# Editing an antibody Fv against an XRE family regulator

The target was an XRE family transcriptional regulator from Methanomicrobiales.

Target sequence: MPRKNKAIVRRLMKKGFDARMSKHIKLVFMYNGCDTGIRTWVSHGTKEISDRLLSRMAEQLNLSRQQFLDLIDCRLDEAGLVAVYKEMHLL

Starting Fv, numbered sequentially along each chain: VH: EVQLVQSGAEVKKPGASVKVSCKASGYNFGDFNIYWVRQAPGQGLEWIGEISTDNGSTNFNEKFKSRATLTVDTSTSTAYLELSSLRSEDTAVYYCARGPAMVYWGQGTLVTVSS VL: DIQMTQSPSSLSASVGDRVTITCKASQNEIAYDAWFQQKPGKAPKGLIYSTRILLSGVPSRFSGSGSGTDFTLTISSLQPEDFATYYCQQSSVFFITFGQGTKVEIK

All structures and binding effects here are model predictions, not experimental findings.

## VL Ala31 to Arg

The predicted binding call for VL Ala31 to Arg was a large loss against the starting design, the first template. Alanine had nestled against target Trp41 and Gln60, its backbone hydrogen-bonded to Arg39. The candidate could not be placed reliably; arginine was probably too bulky here.

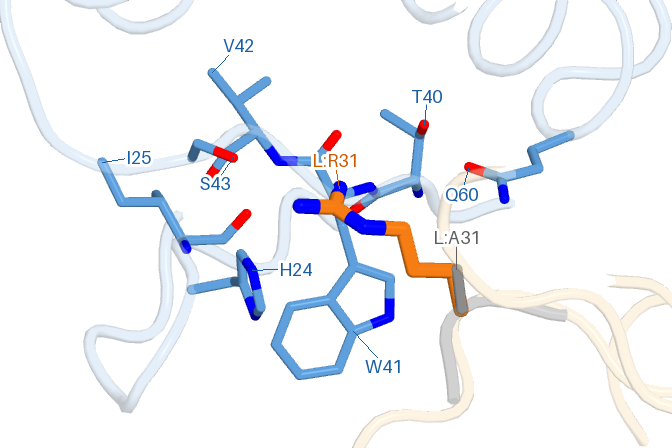
VL Ala31 to Arg overlaid on the template's pose, with the old side chain gray, the new one orange and target residues, including Trp41 and Gln60, blue. Here and below, any dashes link polar atoms that lie close in one sampled model; the discussion ignores those that don't recur across predictions.

## VL Asn28 to Phe and Ile30 to Phe

Taken together, VL Asn28 to Phe and Ile30 to Phe appeared to strongly disfavor modelled binding. Asn28 had grazed target Trp41, which also hydrogen-bonded to the Ile30 backbone. Added rings may have crowded the loop, but no dependable structure emerged, and neither edit could be blamed alone.

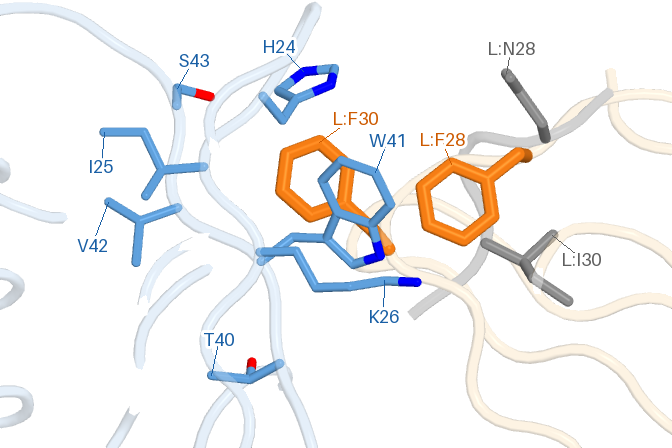
VL Asn28 to Phe and Ile30 to Phe overlaid on the template's pose, near target His24 and Trp41.

## VL Glu29 to Leu

Changing VL Glu29 to Leu loosened the predicted hold on the target. Glutamate had rested against target Lys23 and Trp41. The candidate's placement was uncertain, though losing a negative charge beside lysine was a plausible cost.

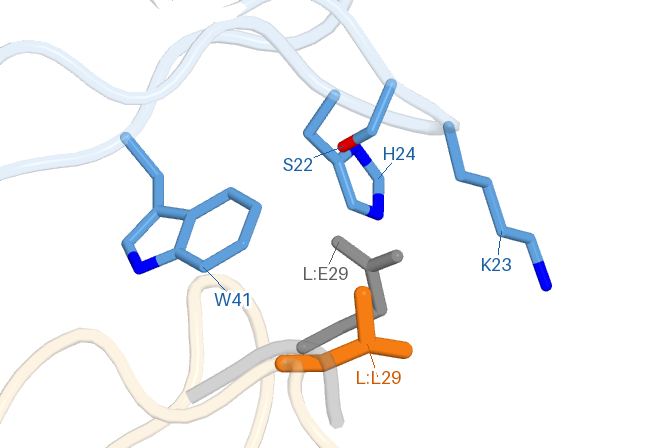
VL Glu29 to Leu near target Lys23 and Trp41.

## VH Asn33 to Met

Benchmarked against the template, VH Asn33 to Met ranked about equally for predicted binding. Asparagine had only brushed target Ser55, whereas methionine lay against Ser55 and Glu59. The extra contact brought no clear benefit, and the edit was set aside.

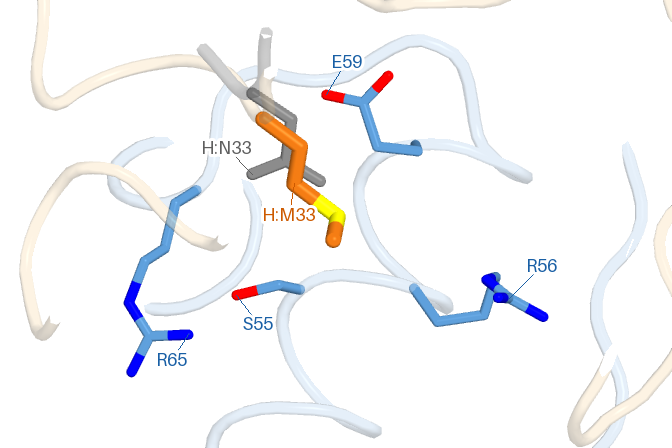
VH Asn33 to Met near target Ser55 and Glu59.

## VL Glu29 to Asp and Ile30 to Val

Computed affinity after VL Glu29 to Asp and Ile30 to Val stood roughly level with the template's. Position 29 lost its close fit with target Lys23 and Trp41, and position 30 its backbone hydrogen bond to Trp41. Keeping the negative charge may explain why this pair was tolerated when leucine was not. Neither edit was kept.

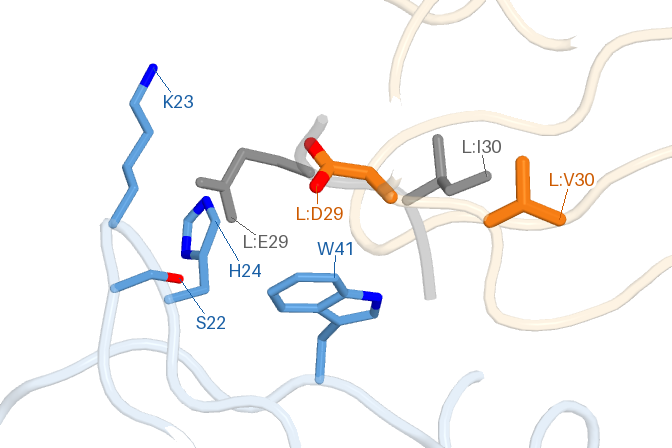
VL Glu29 to Asp and Ile30 to Val near target Lys23 and Trp41.

## VH Gly99 to Asn

For VH Gly99 to Asn, the predicted call was a large loss. Glycine had skimmed target Glu59, and the candidate found no convincing binding position. The loop may need glycine's flexibility or small size.

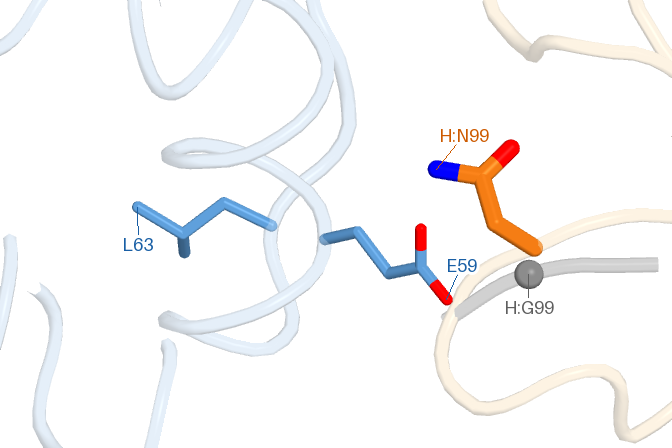
VH Gly99 to Asn near target Glu59 and Leu63.

## VH Tyr35 to His and Gly99 to Glu

As a pair, VH Tyr35 to His and Gly99 to Glu appeared to sharply disfavor predicted binding. Tyrosine had touched and hydrogen-bonded to target Glu59. The new complex was too uncertain to interpret, but losing that bond, replacing glycine or putting an acid near Glu59 could each have hurt.

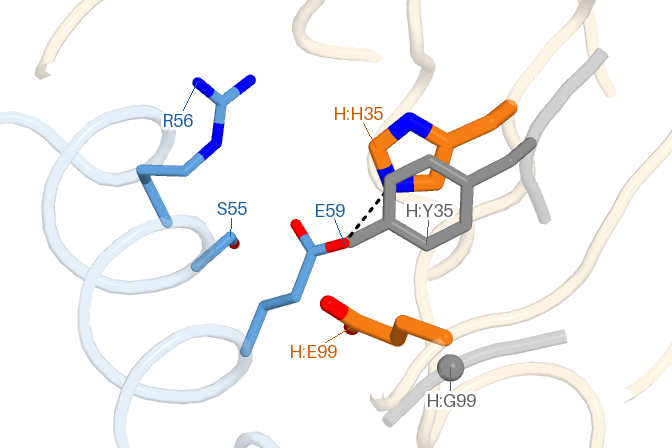
VH Tyr35 to His and Gly99 to Glu near target Arg56 and Glu59.

## VH Phe32 to His and VL Ser56 to Gly

With VH Phe32 to His and VL Ser56 to Gly, the modelled hold was neither tighter nor looser. Histidine traded phenylalanine's contact with target Ser64 for a glancing one with Glu59, while VL position 56 made no lasting contact either way. Other contacts shifted without apparent net effect, and the starting design remained the template.

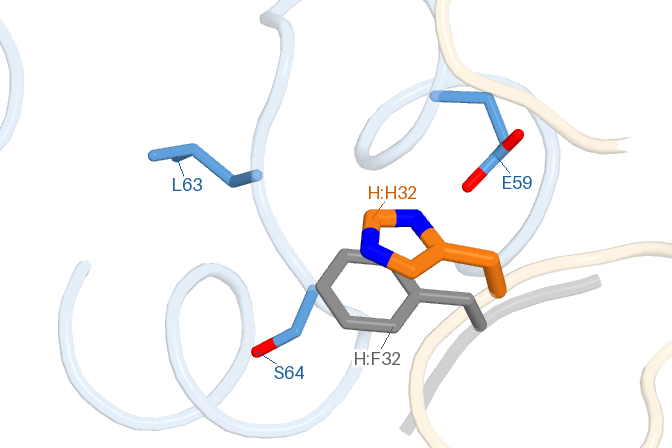
VH Phe32 to His near target Glu59 and Ser64.

## VH Ser57 to Glu

Against the template, VH Ser57 to Glu ranked higher for predicted binding. Serine had lacked a steady partner. Glutamate hydrogen-bonded to target Ser50 and the backbone of Asp51 and Arg52, at the start of a helix, where exposed amides typically welcome a carboxylate. This apparently outweighed bonds lost elsewhere, and the candidate became the template.

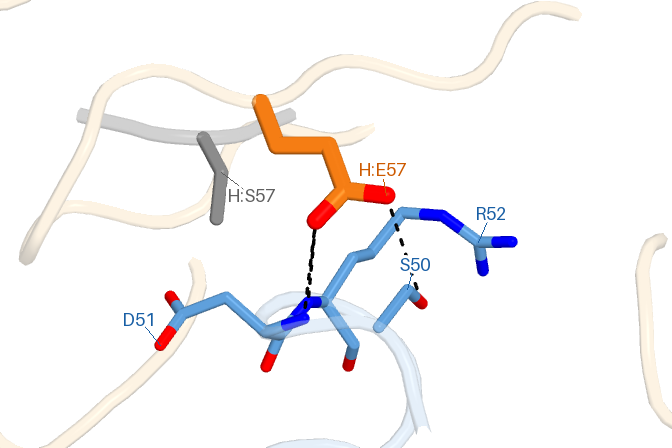
VH Ser57 to Glu near target Ser50, Asp51 and Arg52.

## VL Arg52 to Thr and Ser91 to Arg

Expected affinity after VL Arg52 to Thr and Ser91 to Arg fell far below the template's. VL Arg52 had hydrogen-bonded to the target's Asp35 backbone, and VL Ser91 to target Arg56. No trustworthy pose emerged. Repulsion from Arg56 was one possible cause, though the edits were not separated.

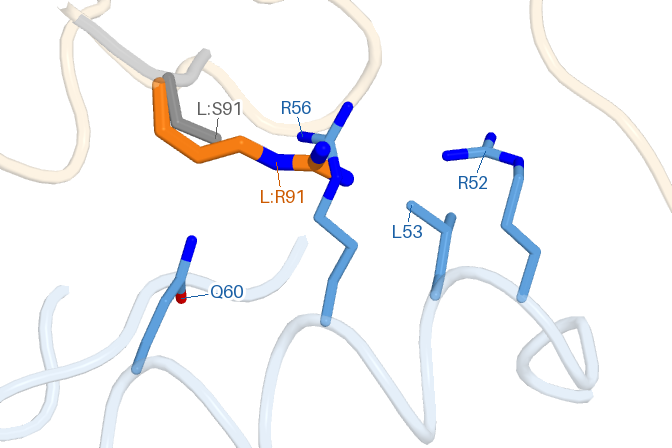
VL Ser91 to Arg overlaid on the template's pose, near target Arg56 and Gln60.

## VL Val93 to Asp

The computed binding call for VL Val93 to Asp was a gain. Valine had leaned on target His24; aspartate hydrogen-bonded to target Ser43 and, through its backbone, to target Arg52. A polar group seemed to suit this spot, and the edit joined the template.

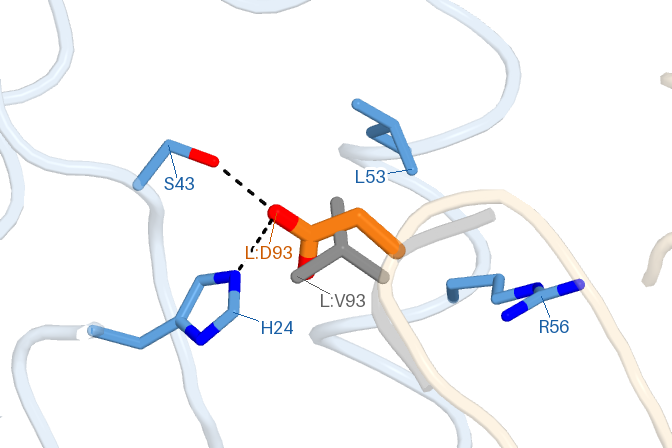
VL Val93 to Asp near target His24 and Ser43.

## VH Asn33 to Met and Pro100 to Leu

Together, VH Asn33 to Met and Pro100 to Leu appeared to strongly favor predicted binding. Position 33 exchanged a hydrogen bond to the target's Arg52 backbone for packing along Arg52, Ser55 and Arg56. Proline had touched target Glu59 and Asn62; leucine reached Arg56 and Gln60, and its backbone hydrogen-bonded to Glu59.

Both edits were kept. They probably covered the helix face more fully, and leucine offers a backbone NH that proline lacks. Methionine had been neutral on an earlier template, but leucine was never tried alone, so the credit went to the pair.

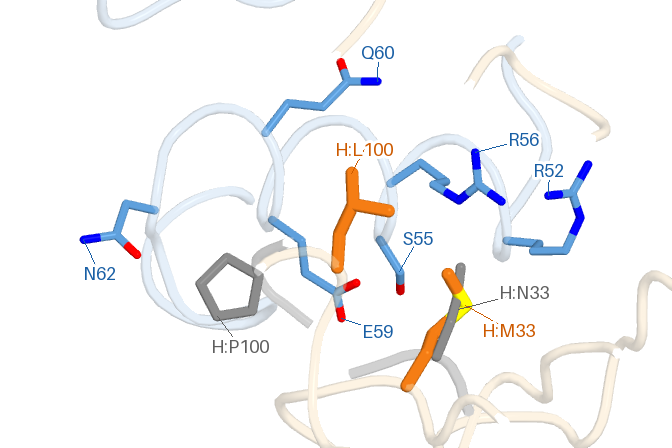
VH Asn33 to Met and Pro100 to Leu near target Arg52, Arg56, Glu59 and Gln60.

## VH Asp54 to Ser

Changing VH Asp54 to Ser tightened the predicted hold. Aspartate had formed a salt bridge with target Arg65 but sat close to the like-charged Asp51. Serine hydrogen-bonded to Asp51 and still touched Arg65. Relieving the repulsion was apparently worth the salt bridge, and the edit was carried forward.

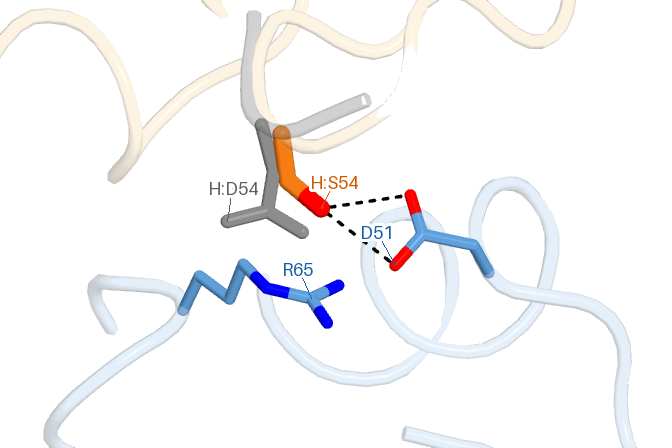
VH Asp54 to Ser near target Asp51 and Arg65.

## VH Phe32 to Pro

Compared with the template, VH Phe32 to Pro ranked far lower for modelled binding. Its contacts moved from target Glu59 and Ser64 to Asp51 and Arg65, while neighbouring VH Asp31 lost its hydrogen bonds to the target backbone at Arg65 and Gln66. Proline likely reshaped the loop.

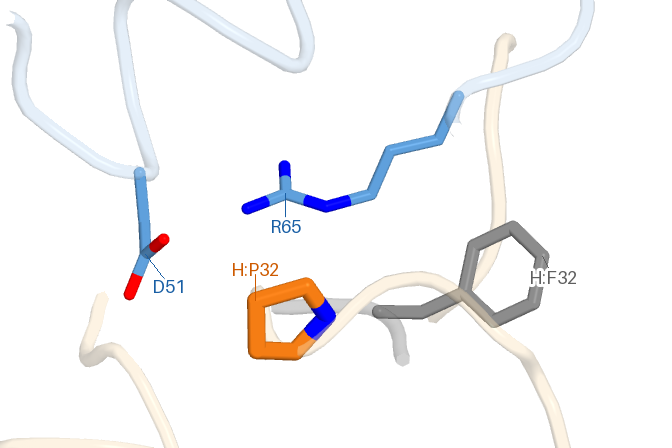
VH Phe32 to Pro near target Asp51 and Arg65, with the template overlaid on the candidate's pose.

## VH Asn59 to Trp

Predicted affinity after VH Asn59 to Trp stood far below the template's. Both side chains met target Arg52, but with tryptophan, VH Met33 and Glu50 no longer packed against it, and VH Glu57 lost its bond to target Ser50. The large ring may have displaced its neighbours.

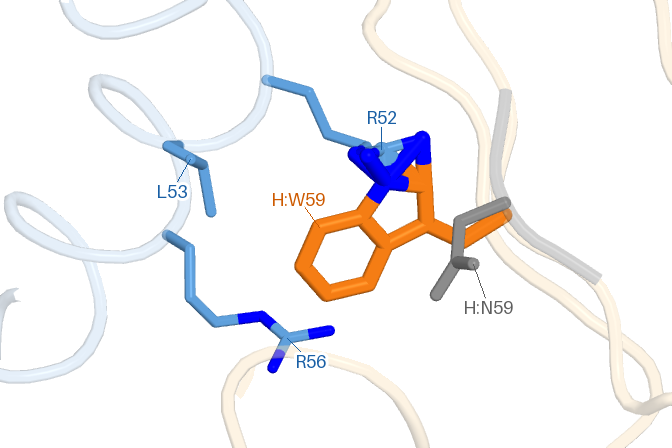
VH Asn59 to Trp near target Arg52, Leu53 and Arg56.

## VL Tyr49 to Phe

The modelled binding call for VL Tyr49 to Phe was essentially no change. Removing the hydroxyl cost a hydrogen bond to target Asn62, but the ring stayed against it and also met Leu90. The ring seemed sufficient, though the template kept tyrosine.

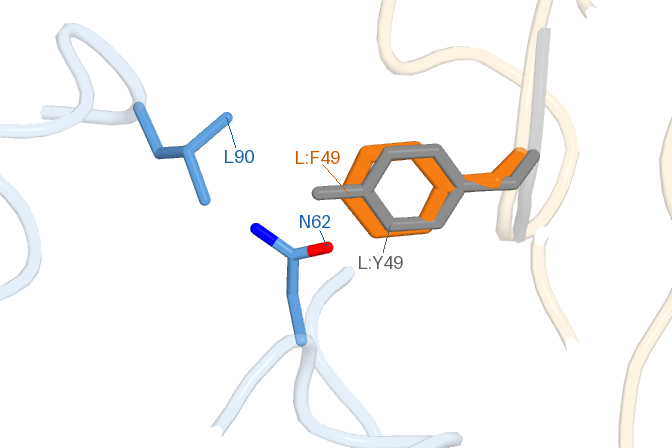
VL Tyr49 to Phe near target Asn62 and Leu90.

## VH Glu57 to Trp

Taken on its own, VH Glu57 to Trp appeared to heavily disfavor predicted binding. The hydrogen bonds to target Ser50 and the Asp51 and Arg52 backbone gave way to faint contact with Arg52. That suggested the site rewarded the carboxylate rather than mere reach.

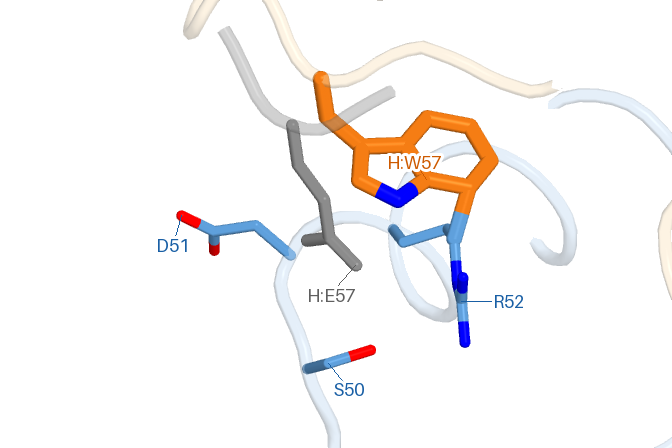
VH Glu57 to Trp near target Ser50, Asp51 and Arg52.

## VH Gly30 to Met

VH Gly30 to Met left the computed hold about the same. Both residues made only marginal contact with target Arg65, so the longer side chain seemed to find nothing useful. It was not kept.

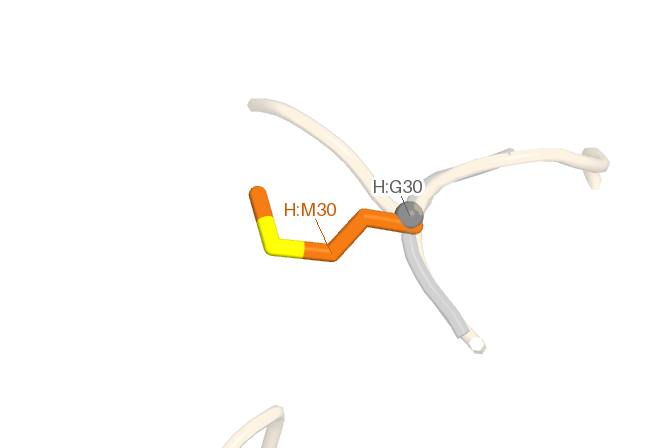
VH Gly30 to Met, with no target residue near enough to draw.

## What this target wants from a binder

The best design combined VH Asn33 to Met, Asp54 to Ser, Ser57 to Glu and Pro100 to Leu with VL Val93 to Asp. Its predicted binding far exceeded the start's, with a confidently modelled interface.

Final sequence: VH: EVQLVQSGAEVKKPGASVKVSCKASGYNFGDFMIYWVRQAPGQGLEWIGEISTSNGETNFNEKFKSRATLTVDTSTSTAYLELSSLRSEDTAVYYCARGLAMVYWGQGTLVTVSS VL: DIQMTQSPSSLSASVGDRVTITCKASQNEIAYDAWFQQKPGKAPKGLIYSTRILLSGVPSRFSGSGSGTDFTLTISSLQPEDFATYYCQQSSDFFITFGQGTKVEIK

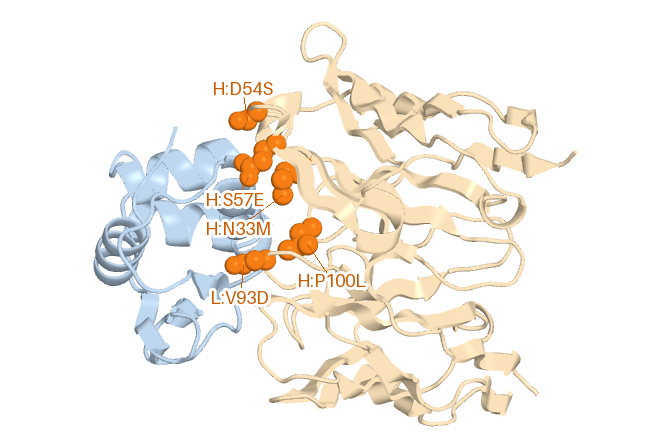
The final complex, with the target pale blue, the binder pale orange and side chains that differ from the start as orange spheres.

The predictions favored close coverage of the target helix from Asp51 to Gln60. That meant a carboxylate at VH 57 for the helix's start, a small neutral hydrogen-bonding residue at VH 54, and the hydrophobic pair VH Met33 and Leu100 along its face. VH Tyr35 and Glu50 supplied polar partners for its charged side chains.

On VL, the predictions favored aspartate at 93 and apparently an acid at 29, both near target Trp41, and accepted either tyrosine or phenylalanine at 49. VL Asp33 kept a salt bridge to target Arg39, though it was never varied.

They argued against replacing VH Gly99, and against proline at VH 32, tryptophan at VH 57 or 59, and arginine at VL 31. Phenylalanines at VL 28 and 30, and VL Thr52 with Arg91, were disfavored as pairs.